Engineer: The target is the archaeal NADH:ubiquinone oxidoreductase 30kDa subunit domain-containing protein.

Target sequence: MPTKTRGSRTRNHHASRKNPKLQGVSSELSLSHEREDNLIKTLKENFPTDIKDATVMRRSRINVTVAPEKILDIALFLRDKLGFDHPTGVSAVDYNRESRFEIVYHLASIANPAQRDILINLKESVPRNTPKATSLVRIWTGVENFERESIEMFGLQFEGHPRPEKLFLNDNWDGPPPMRKEVRFPTD

Starting minibinder: LFYFDFENLGPGDYVFMSMNFNGDRLRVFIRYDEDDDDPDNDYIVLYVFYKGKLTKYRYTVDEFFQ

The two are predicted to dock like this:
Amino acid sequence: MPTKTRGSRTRNHHASRKNPKLQGVSSELSLSHEREDNLIKTLKENFPTDIKDATVMRRSRINVTVAPEKILDIALFLRDKLGFDHPTGVSAVDYNRESRFEIVYHLASIANPAQRDILINLKESVPRNTPKATSLVRIWTGVENFERESIEMFGLQFEGHPRPEKLFLNDNWDGPPPMRKEVRFPTD
Amino acid sequence: LFYFDFENLGPGDYVFMSMNFNGDRLRVFIRYDEDDDDPDNDYIVLYVFYKGKLTKYRYTVDEFFQ
């Protein structure tokens, strides 16, 4: 019978460990992140080889990293099967030291009250020297202008984007993409 | 917005965020800069463009990631 050496251990206070990182992921995850865990489980069950990483960053916040060639299929699944119907924004990161751009779609669920507070960050990386991604405008029309601004800022290429012309910079800008090192912001 | 999920930022890295906030477009630009005189004194420059106003903030690396 397995058991218990527990009785003689009460003198060794595990509480003297102050805040040990029990199990690495935290007991907080097992107490308050069930919805997030279930979303990740469903994603991994349906895309068992296509999710590079899926992490609950904190309550109501999930990061999912996928290969660029699968992002369209996964985005469709997020919209149609998991109810993430509302892009709140797009971010782009120039990881210059790693020679890559990371593109992040910030996705919310308006249609389902039980997950209305959850934000999924859907991430992909593309090489900095061939910064080509697939537009998700056919999944969410609301990303059109967000994607266009990433084109303006970093020179990203979104295949299938309907209007890659400048949006933010058309009022004030004639130069190269402004997040390349030769560009300066106007100072106030 | 205040708790950025860009944990791997380092020198020469840039972030651009575009989102809708309270009915207006919010744009945030973040640059990780090196201090040429003291490499232990690197800093983060943050530009917030919202409702026609551009505001610049500067943080130490520790301040930004706390």
């Amino acid at each position: 019978m397995p058991t218990k050496t527990r009785g003689s251990r009460t003198r060794n206070h595990h509480a003297s460990r102050k805040n040990p990182k029990l199990q690495g992921v935290s007991s907080e995850l097992s107490l308050s992140h069930e919805r997030e865990d279930n979303l990740i489980k469903t994603l991994k069950e349906n895309f068992p080889t296509d999710i590079k990483d899926a992490t609950v960053m904190r309550r109501s916040r999930i990061n999912v990293t996928v290969a660029p060639e699968k992002i369209l299929d996964i985005a469709l699944f997020l919209r149609d099967k998991l109810g993430f119907d509302h892009p709140t924004g797009v971010s782009a990161v120039d990881y210059n030291r790693e020679s890559r751009f990371e593109i992040v779609y910030h996705l919310a669920s308006i249609a389902n009250p039980a997950q209305r507070d959850i934000l999924i960050n859907l991430k992909e990386s593309v090489p900095r020297n061939t910064p080509k991604a697939t537009s998700l405008v056919r999944i969410w029309t609301g990303v059109e202008n967000f994607e266009r601004e990433s084109i303006e800022m970093f020179g990203l290429q979104f295949e299938g984007h309907p209007r890659p012309e400048k949006l933010f910079l058309n009022d004030n800008w004639d130069g190269p993409p402004p997040m390349r090192k030769e560009v300066r912001f106007p100072t106030d | 917005l205040f708790y950025f999920d860009f944990e791997n930022l380092g020198p020469g890295d840039y972030v651009f965020m575009s989102m809708n906030f309270n009915g207006d477009r919010l744009r945030v630009f973040i640059r990780y800069d090196e201090d040429d005189d003291d490499p232990d004194n690197d800093y983060i420059v943050l530009y917030v463009f919202y409702k026609g106003k551009l505001t610049k903030y500067r943080y130490t690396v520790d301040e930004f990631f706390q």

Analyst: All structures and outcomes here are computational predictions, not measurements.

Engineer: What does F16Y+L54I do? The binder's F16, in its first strand, pairs backbones with target A92 and rests against E149, M153 and F154. Binder L54 has no steady contact.

Analyst: This mutant ranks far lower than the start and cannot be placed confidently on the target. A hydroxyl may be hard to bury beside target M153 and F154, though L54I could contribute.

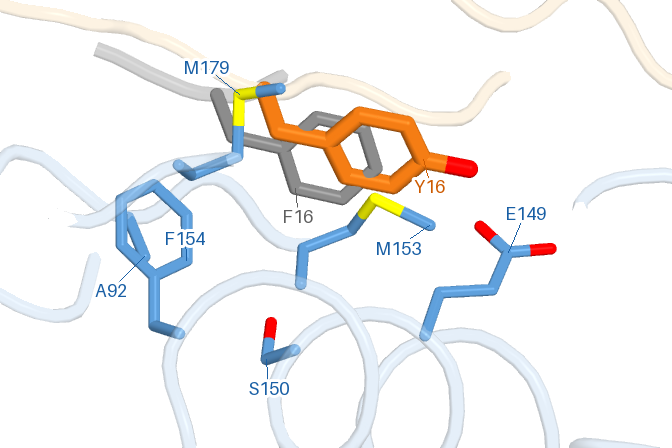
F16Y near target A92, E149, M153 and F154, with the old side chain gray, the new one orange and target residues blue. Here and below, any dashes link polar atoms that lie close in one sampled model; the description keeps to bonds found in a majority of the models.

Engineer: And Y3F+V28I? Binder Y3, in the N-terminal loop, touches target R58, while V28, in the binder's second strand, has no stable partner.

Analyst: It ranks higher and becomes the working design. The pose shifts, and F3 settles among target R61, I62, N63, L119 and N121, with a backbone hydrogen bond to N121. Binder L1 and F2 gain target T88 and H106, respectively. Removing the hydroxyl probably suits the nonpolar I62 and L119 side chains, but binder I28, still without contact, could help indirectly.

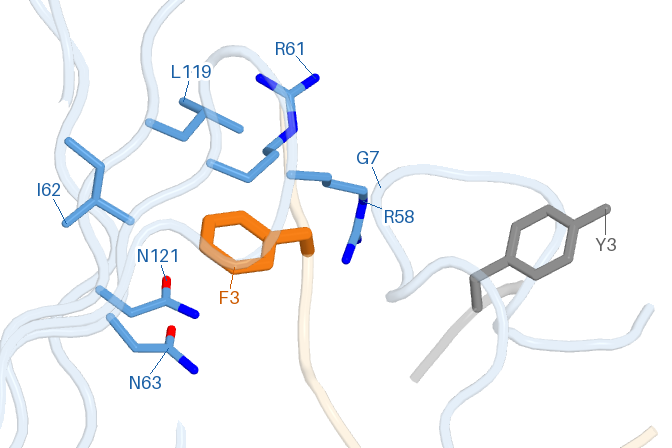
Y3F among target R58, R61, I62, N63, L119 and N121, with the old binder overlaid on the new pose.

Engineer: What about F29L+D33M, in the second strand? F29 lies against target M153 and F185, and D33 grazes target K181.

Analyst: The pair ranks far lower, with no reliable pose. Leucine may be too small to cover that hydrophobic patch, although its effect cannot be separated from D33M.

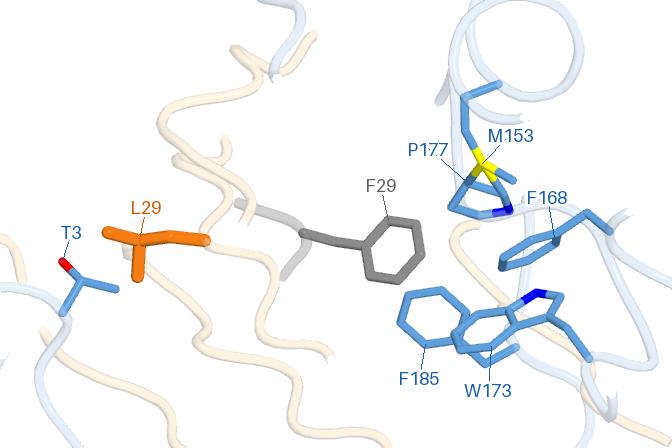
F29L near target M153, W173 and F185, with the mutant overlaid on the earlier pose.

Engineer: How does M17Y+S18M fare? In the first strand, M17 touches target S91, while S18 pairs backbones with target V90 and hydrogen-bonds to E149.

Analyst: It ranks far lower, and its placement is uncertain. Larger side chains may crowd the strand pairing, and methionine cannot replace serine's hydrogen bond.

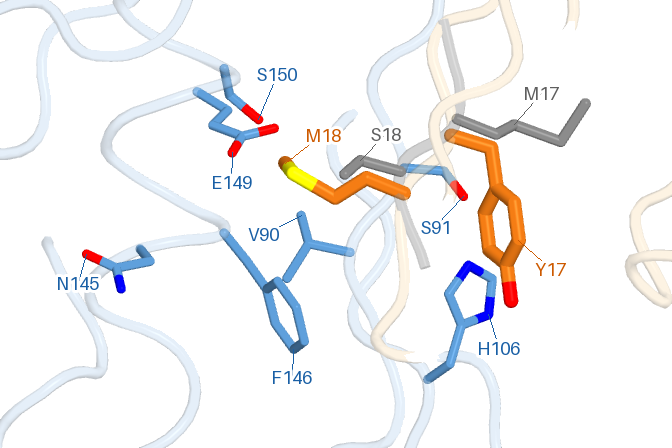
M17Y+S18M near target V90, S91, F146 and E149.

Engineer: And Y47E+F65Y? Y47, in the third strand, leans on target F185, and F65, in the binder's helix, brushes target H14.

Analyst: It ranks about the same, so the working design stays. In a shifted pose, E47 just reaches target P176 and Y65 meets target R6. The N-terminal loop trades some contacts for others, so gains may offset losses.

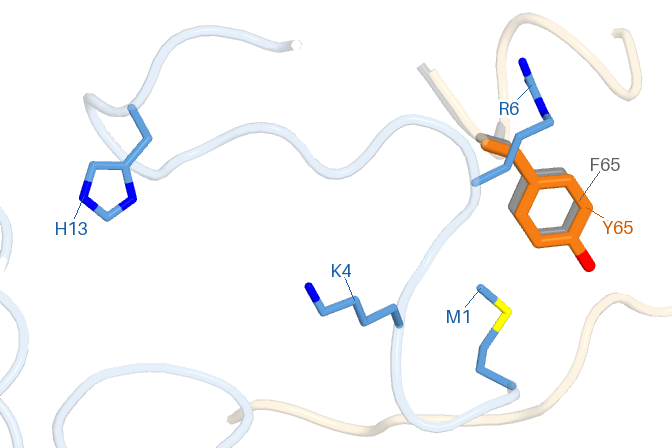
F65Y near target K4, R6 and H13.

Engineer: What happens with D5F+I28D? Loop residue D5 touches target M57, forms a salt bridge with R58 and hydrogen-bonds to N63. Binder I28 has no steady contact.

Analyst: This one ranks far lower. F5 lies against target H106 as the pose moves and binder L1 and F2 lose their contacts. The missing salt bridge could be responsible, or a charge at position 28 could disturb the binder's fold.

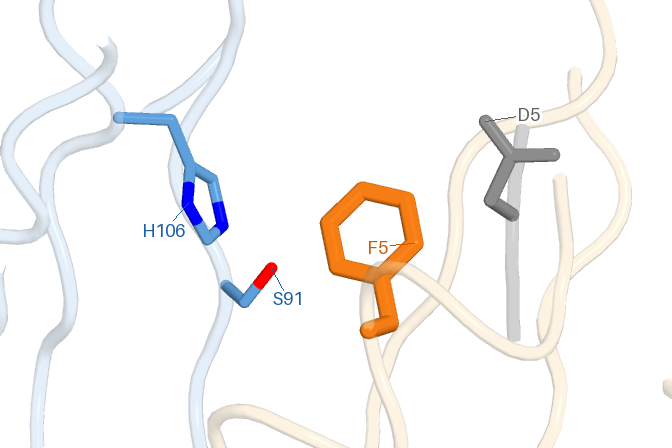
D5F near target S91 and H106, with the old binder overlaid on the new pose.

Engineer: Consider the loop mutations F2A+F3I+E34D. F2 touches target H106, F3 occupies the patch around target I62 and L119, and E34 has a salt bridge to target R97 and a backbone hydrogen bond to K181.

Analyst: Together they rank far lower. The binder shifts, and none of the new residues keeps a steady contact. Each is smaller, so lost reach is a plausible cause.

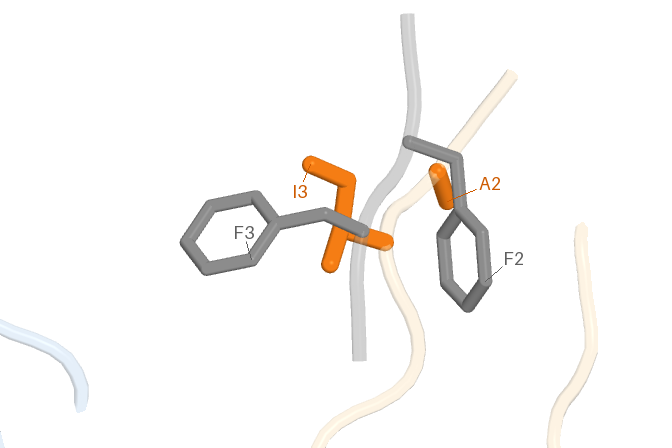
F2A+F3I, with the old binder overlaid on the new pose and no target residue close enough to draw.

Engineer: What about G10K+Y14Q+D33V? Y14, in the first strand, pairs backbones with target D94, touches F154, M179 and R180, and hydrogen-bonds to the backbone from M179 to K181. Binder G10 has no stable partner, and D33 skims target K181.

Analyst: This mutant ranks higher and is now the working design. In an adjusted pose, Q14 keeps the backbone pairing and the contact with target F154, and adds a hydrogen bond to D94. Binder K10 and V33 make no lasting contact. The amide may suit that acidic neighbor, but no single mutation can take the credit.

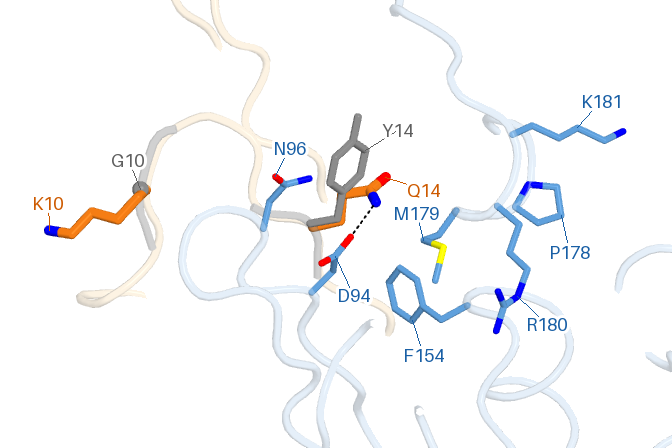
Y14Q+G10K with target D94, N96, F154 and M179.

Engineer: And F4L+N8F+V48A? In the loop, F4 covers target S91 and V93, and N8 brushes target Y95. Binder V48, in the third strand, has no steady contact.

Analyst: It ranks lower. L4 loses its hold, F8 meets target H14, and the shifted binder gives up backbone hydrogen bonds from L1 and F3. A ring at position 4 may cover the target's strand better than leucine does.

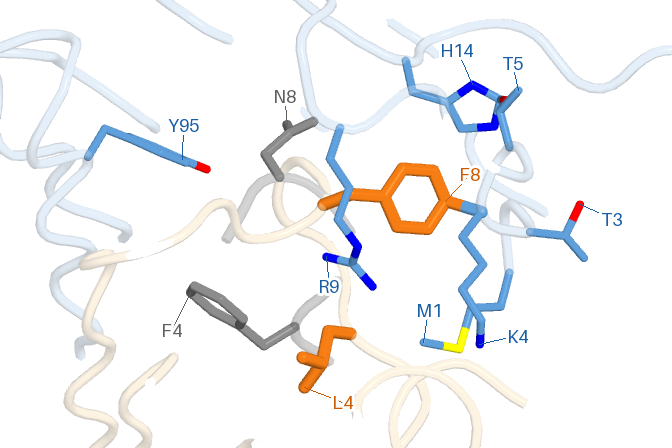
F4L+N8F with target R9, H14 and Y95.

Engineer: How about N8V+S18M? N8 grazes target Y95, while S18 pairs with target V90, hydrogen-bonds to E149 and now touches F146.

Analyst: That ranks lower. M18 keeps those neighbors but loses the hydrogen bond to target E149. The pose changes, with V8 on target R17 and binder F3 leaving target R61 and I62. Both mutants carrying S18M fall, suggesting that a small hydrogen-bond donor fits here, though neither isolates it.

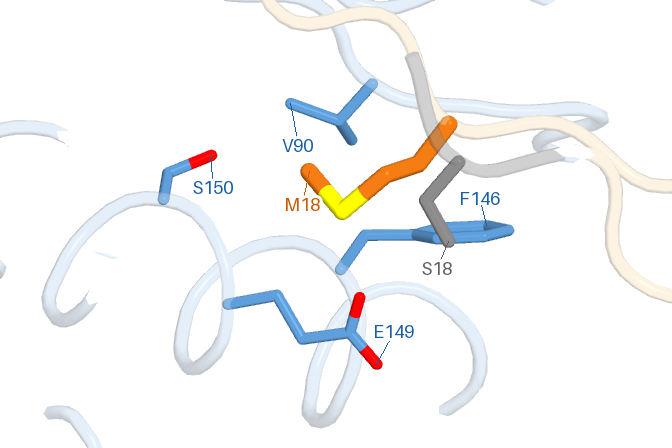
S18M beside target V90, F146, E149 and S150.

Engineer: F3Y+Q14Y+I28V restores starting residues. F3 sits by target I62 and L119, Q14 bonds to target D94, and binder I28 lacks a partner. What follows?

Analyst: The mutant ranks far lower. In a shifted pose, Y3 retains only target R61 and L119. Y14 still pairs with target D94 and touches F154 and V183, but lacks the extra hydrogen bond. This suggests that the reverted residues matter as a group, since K10 and V33 remain.

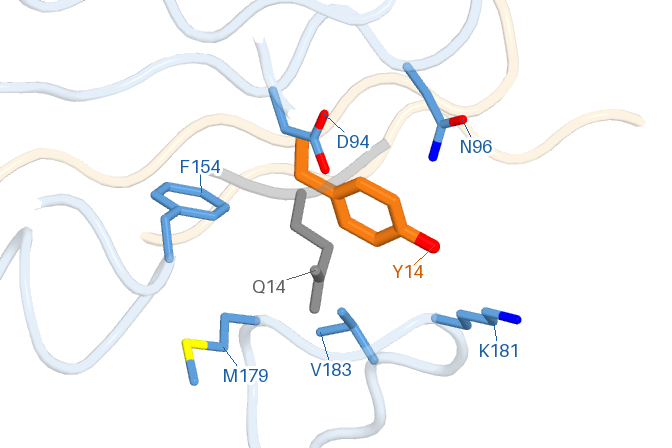
Q14Y near target D94, F154 and V183.

Engineer: And F3Y+F4W+R27P? F3 occupies that same patch, F4 covers target S91 and V93, and R27, in the second strand, touches target F168 and forms a salt bridge with E149.

Analyst: It ranks lower. As the binder moves, Y3 loses steady contact, W4 only brushes target K18, and P27 keeps just target F168. Binder N20 also unpairs from target T88. Proline removes the charge and may distort the strand, while the larger rings may fit poorly.

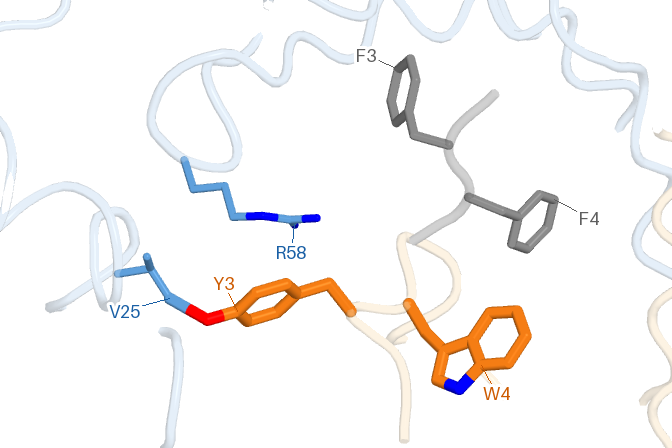
F3Y+F4W with target V25 and R58, the old binder overlaid on the new pose.

Engineer: What does L9N+F64L do? Loop residue L9 lightly touches target V93 and Y95, and F64, in the binder's helix, has no steady contact.

Analyst: It ranks far lower. Neither new residue engages the target, yet the pose shifts and binder F3 leaves target R61 and I62. The mutated residues' contacts do not explain so large a drop; they may support the binder's own shape.

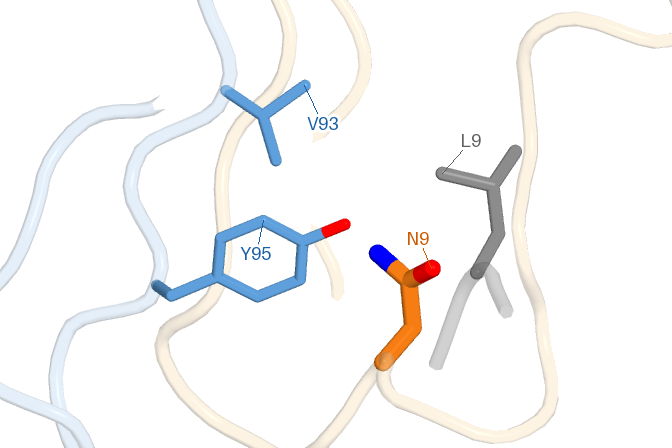
L9N near target V93 and Y95.

Engineer: What about D5T+F6H+L54V? D5 touches target M57 and forms a salt bridge with R58. Binder F6 has no stable partner, and L54, in the fourth strand, now meets target D174.

Analyst: The combination ranks lower. T5 moves to target V104, H106, N121 and K123, binder H6 skims target S91 and V93, and binder V54 loses contact. As with D5F, losing the salt bridge may let the loop slip.

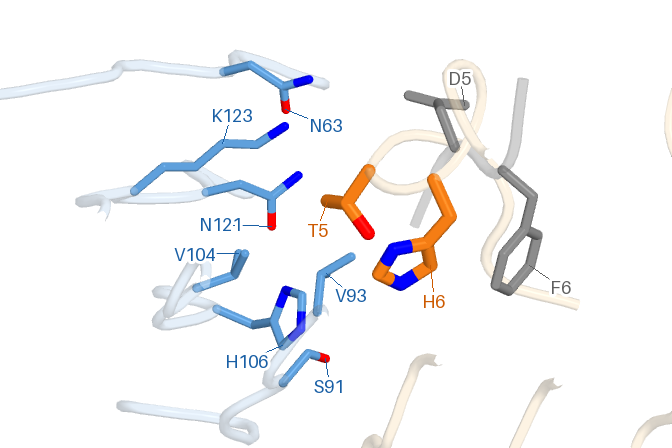
D5T+F6H near target S91, V93, V104, H106, N121 and K123.

Engineer: And V15L+E63K+F64P? V15, in the first strand, rests on target V93, while neither helix residue holds the target.

Analyst: This ranks lower. L15 still touches target V93, but binder D5 loses its salt bridge to target R58, and binder S18 leaves target F146. Proline may disrupt the helix, though the other mutations could contribute.

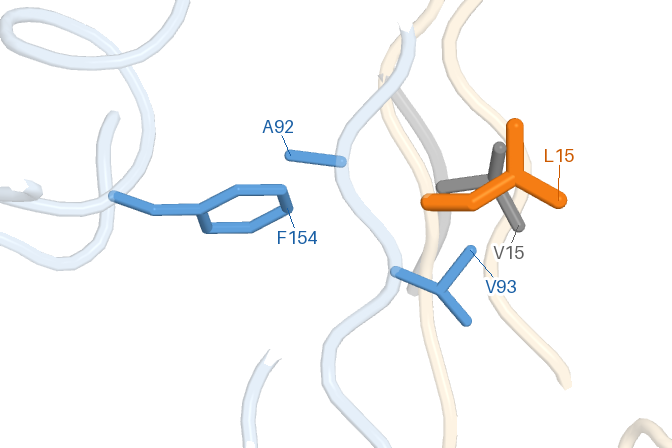
V15L beside target A92, V93 and F154.

Engineer: How does E34G+F64V fare? Loop residue E34 forms a salt bridge with target R97, and binder F64 has no steady contact.

Analyst: It ranks lower. Neither replacement holds the target, and in the altered pose binder F3 loses target I62 and N63. The lost charge pair or poorer packing within the binder could explain it.

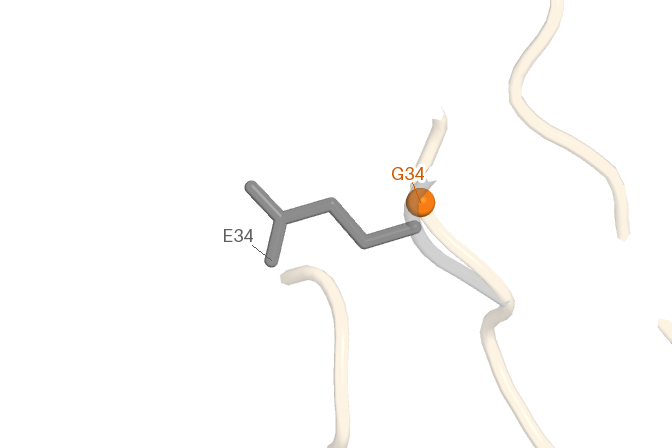
E34G, with the old binder overlaid on the new pose and no target residue close enough to draw.

Engineer: Which design is best overall?

Analyst: The working design carrying Y3F+G10K+Y14Q+V28I+D33V. It ranks higher than the start and has a confidently predicted interface.

Final sequence: LFFFDFENLKPGDQVFMSMNFNGDRLRIFIRYVEDDDDPDNDYIVLYVFYKGKLTKYRYTVDEFFQ

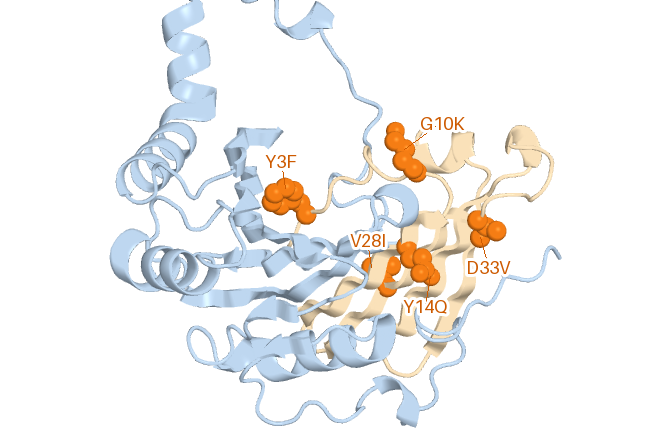
The final complex, with the target pale blue, the binder pale orange and side chains that differ from the start as orange spheres.

Engineer: What does this target want from a binder?

Analyst: The predictions favor a strand whose positions 14, 16, 18 and 20 pair backbones with target D94, A92, V90 and T88. Side-chain preferences are inferred, since mutations come in groups. They point to glutamine at 14 for target D94, serine at 18 for target E149, and phenylalanines at 16 and 29 around target M153. Binder R25 and R27 supply positive charge for target E149.

In the loops, the predictions favor phenylalanines at 2, 3 and 4, with F3 against target I62 and L119, and acidic residues at 5 and 34 that can reach target R58 and R97. They disfavor mutants that add hydroxyls at binder positions 3 or 16, shrink those phenylalanines, enlarge 17 and 18, or put proline at 27 or aspartate at 28. They also favor keeping binder L9 and F64, despite little or no direct contact with the target.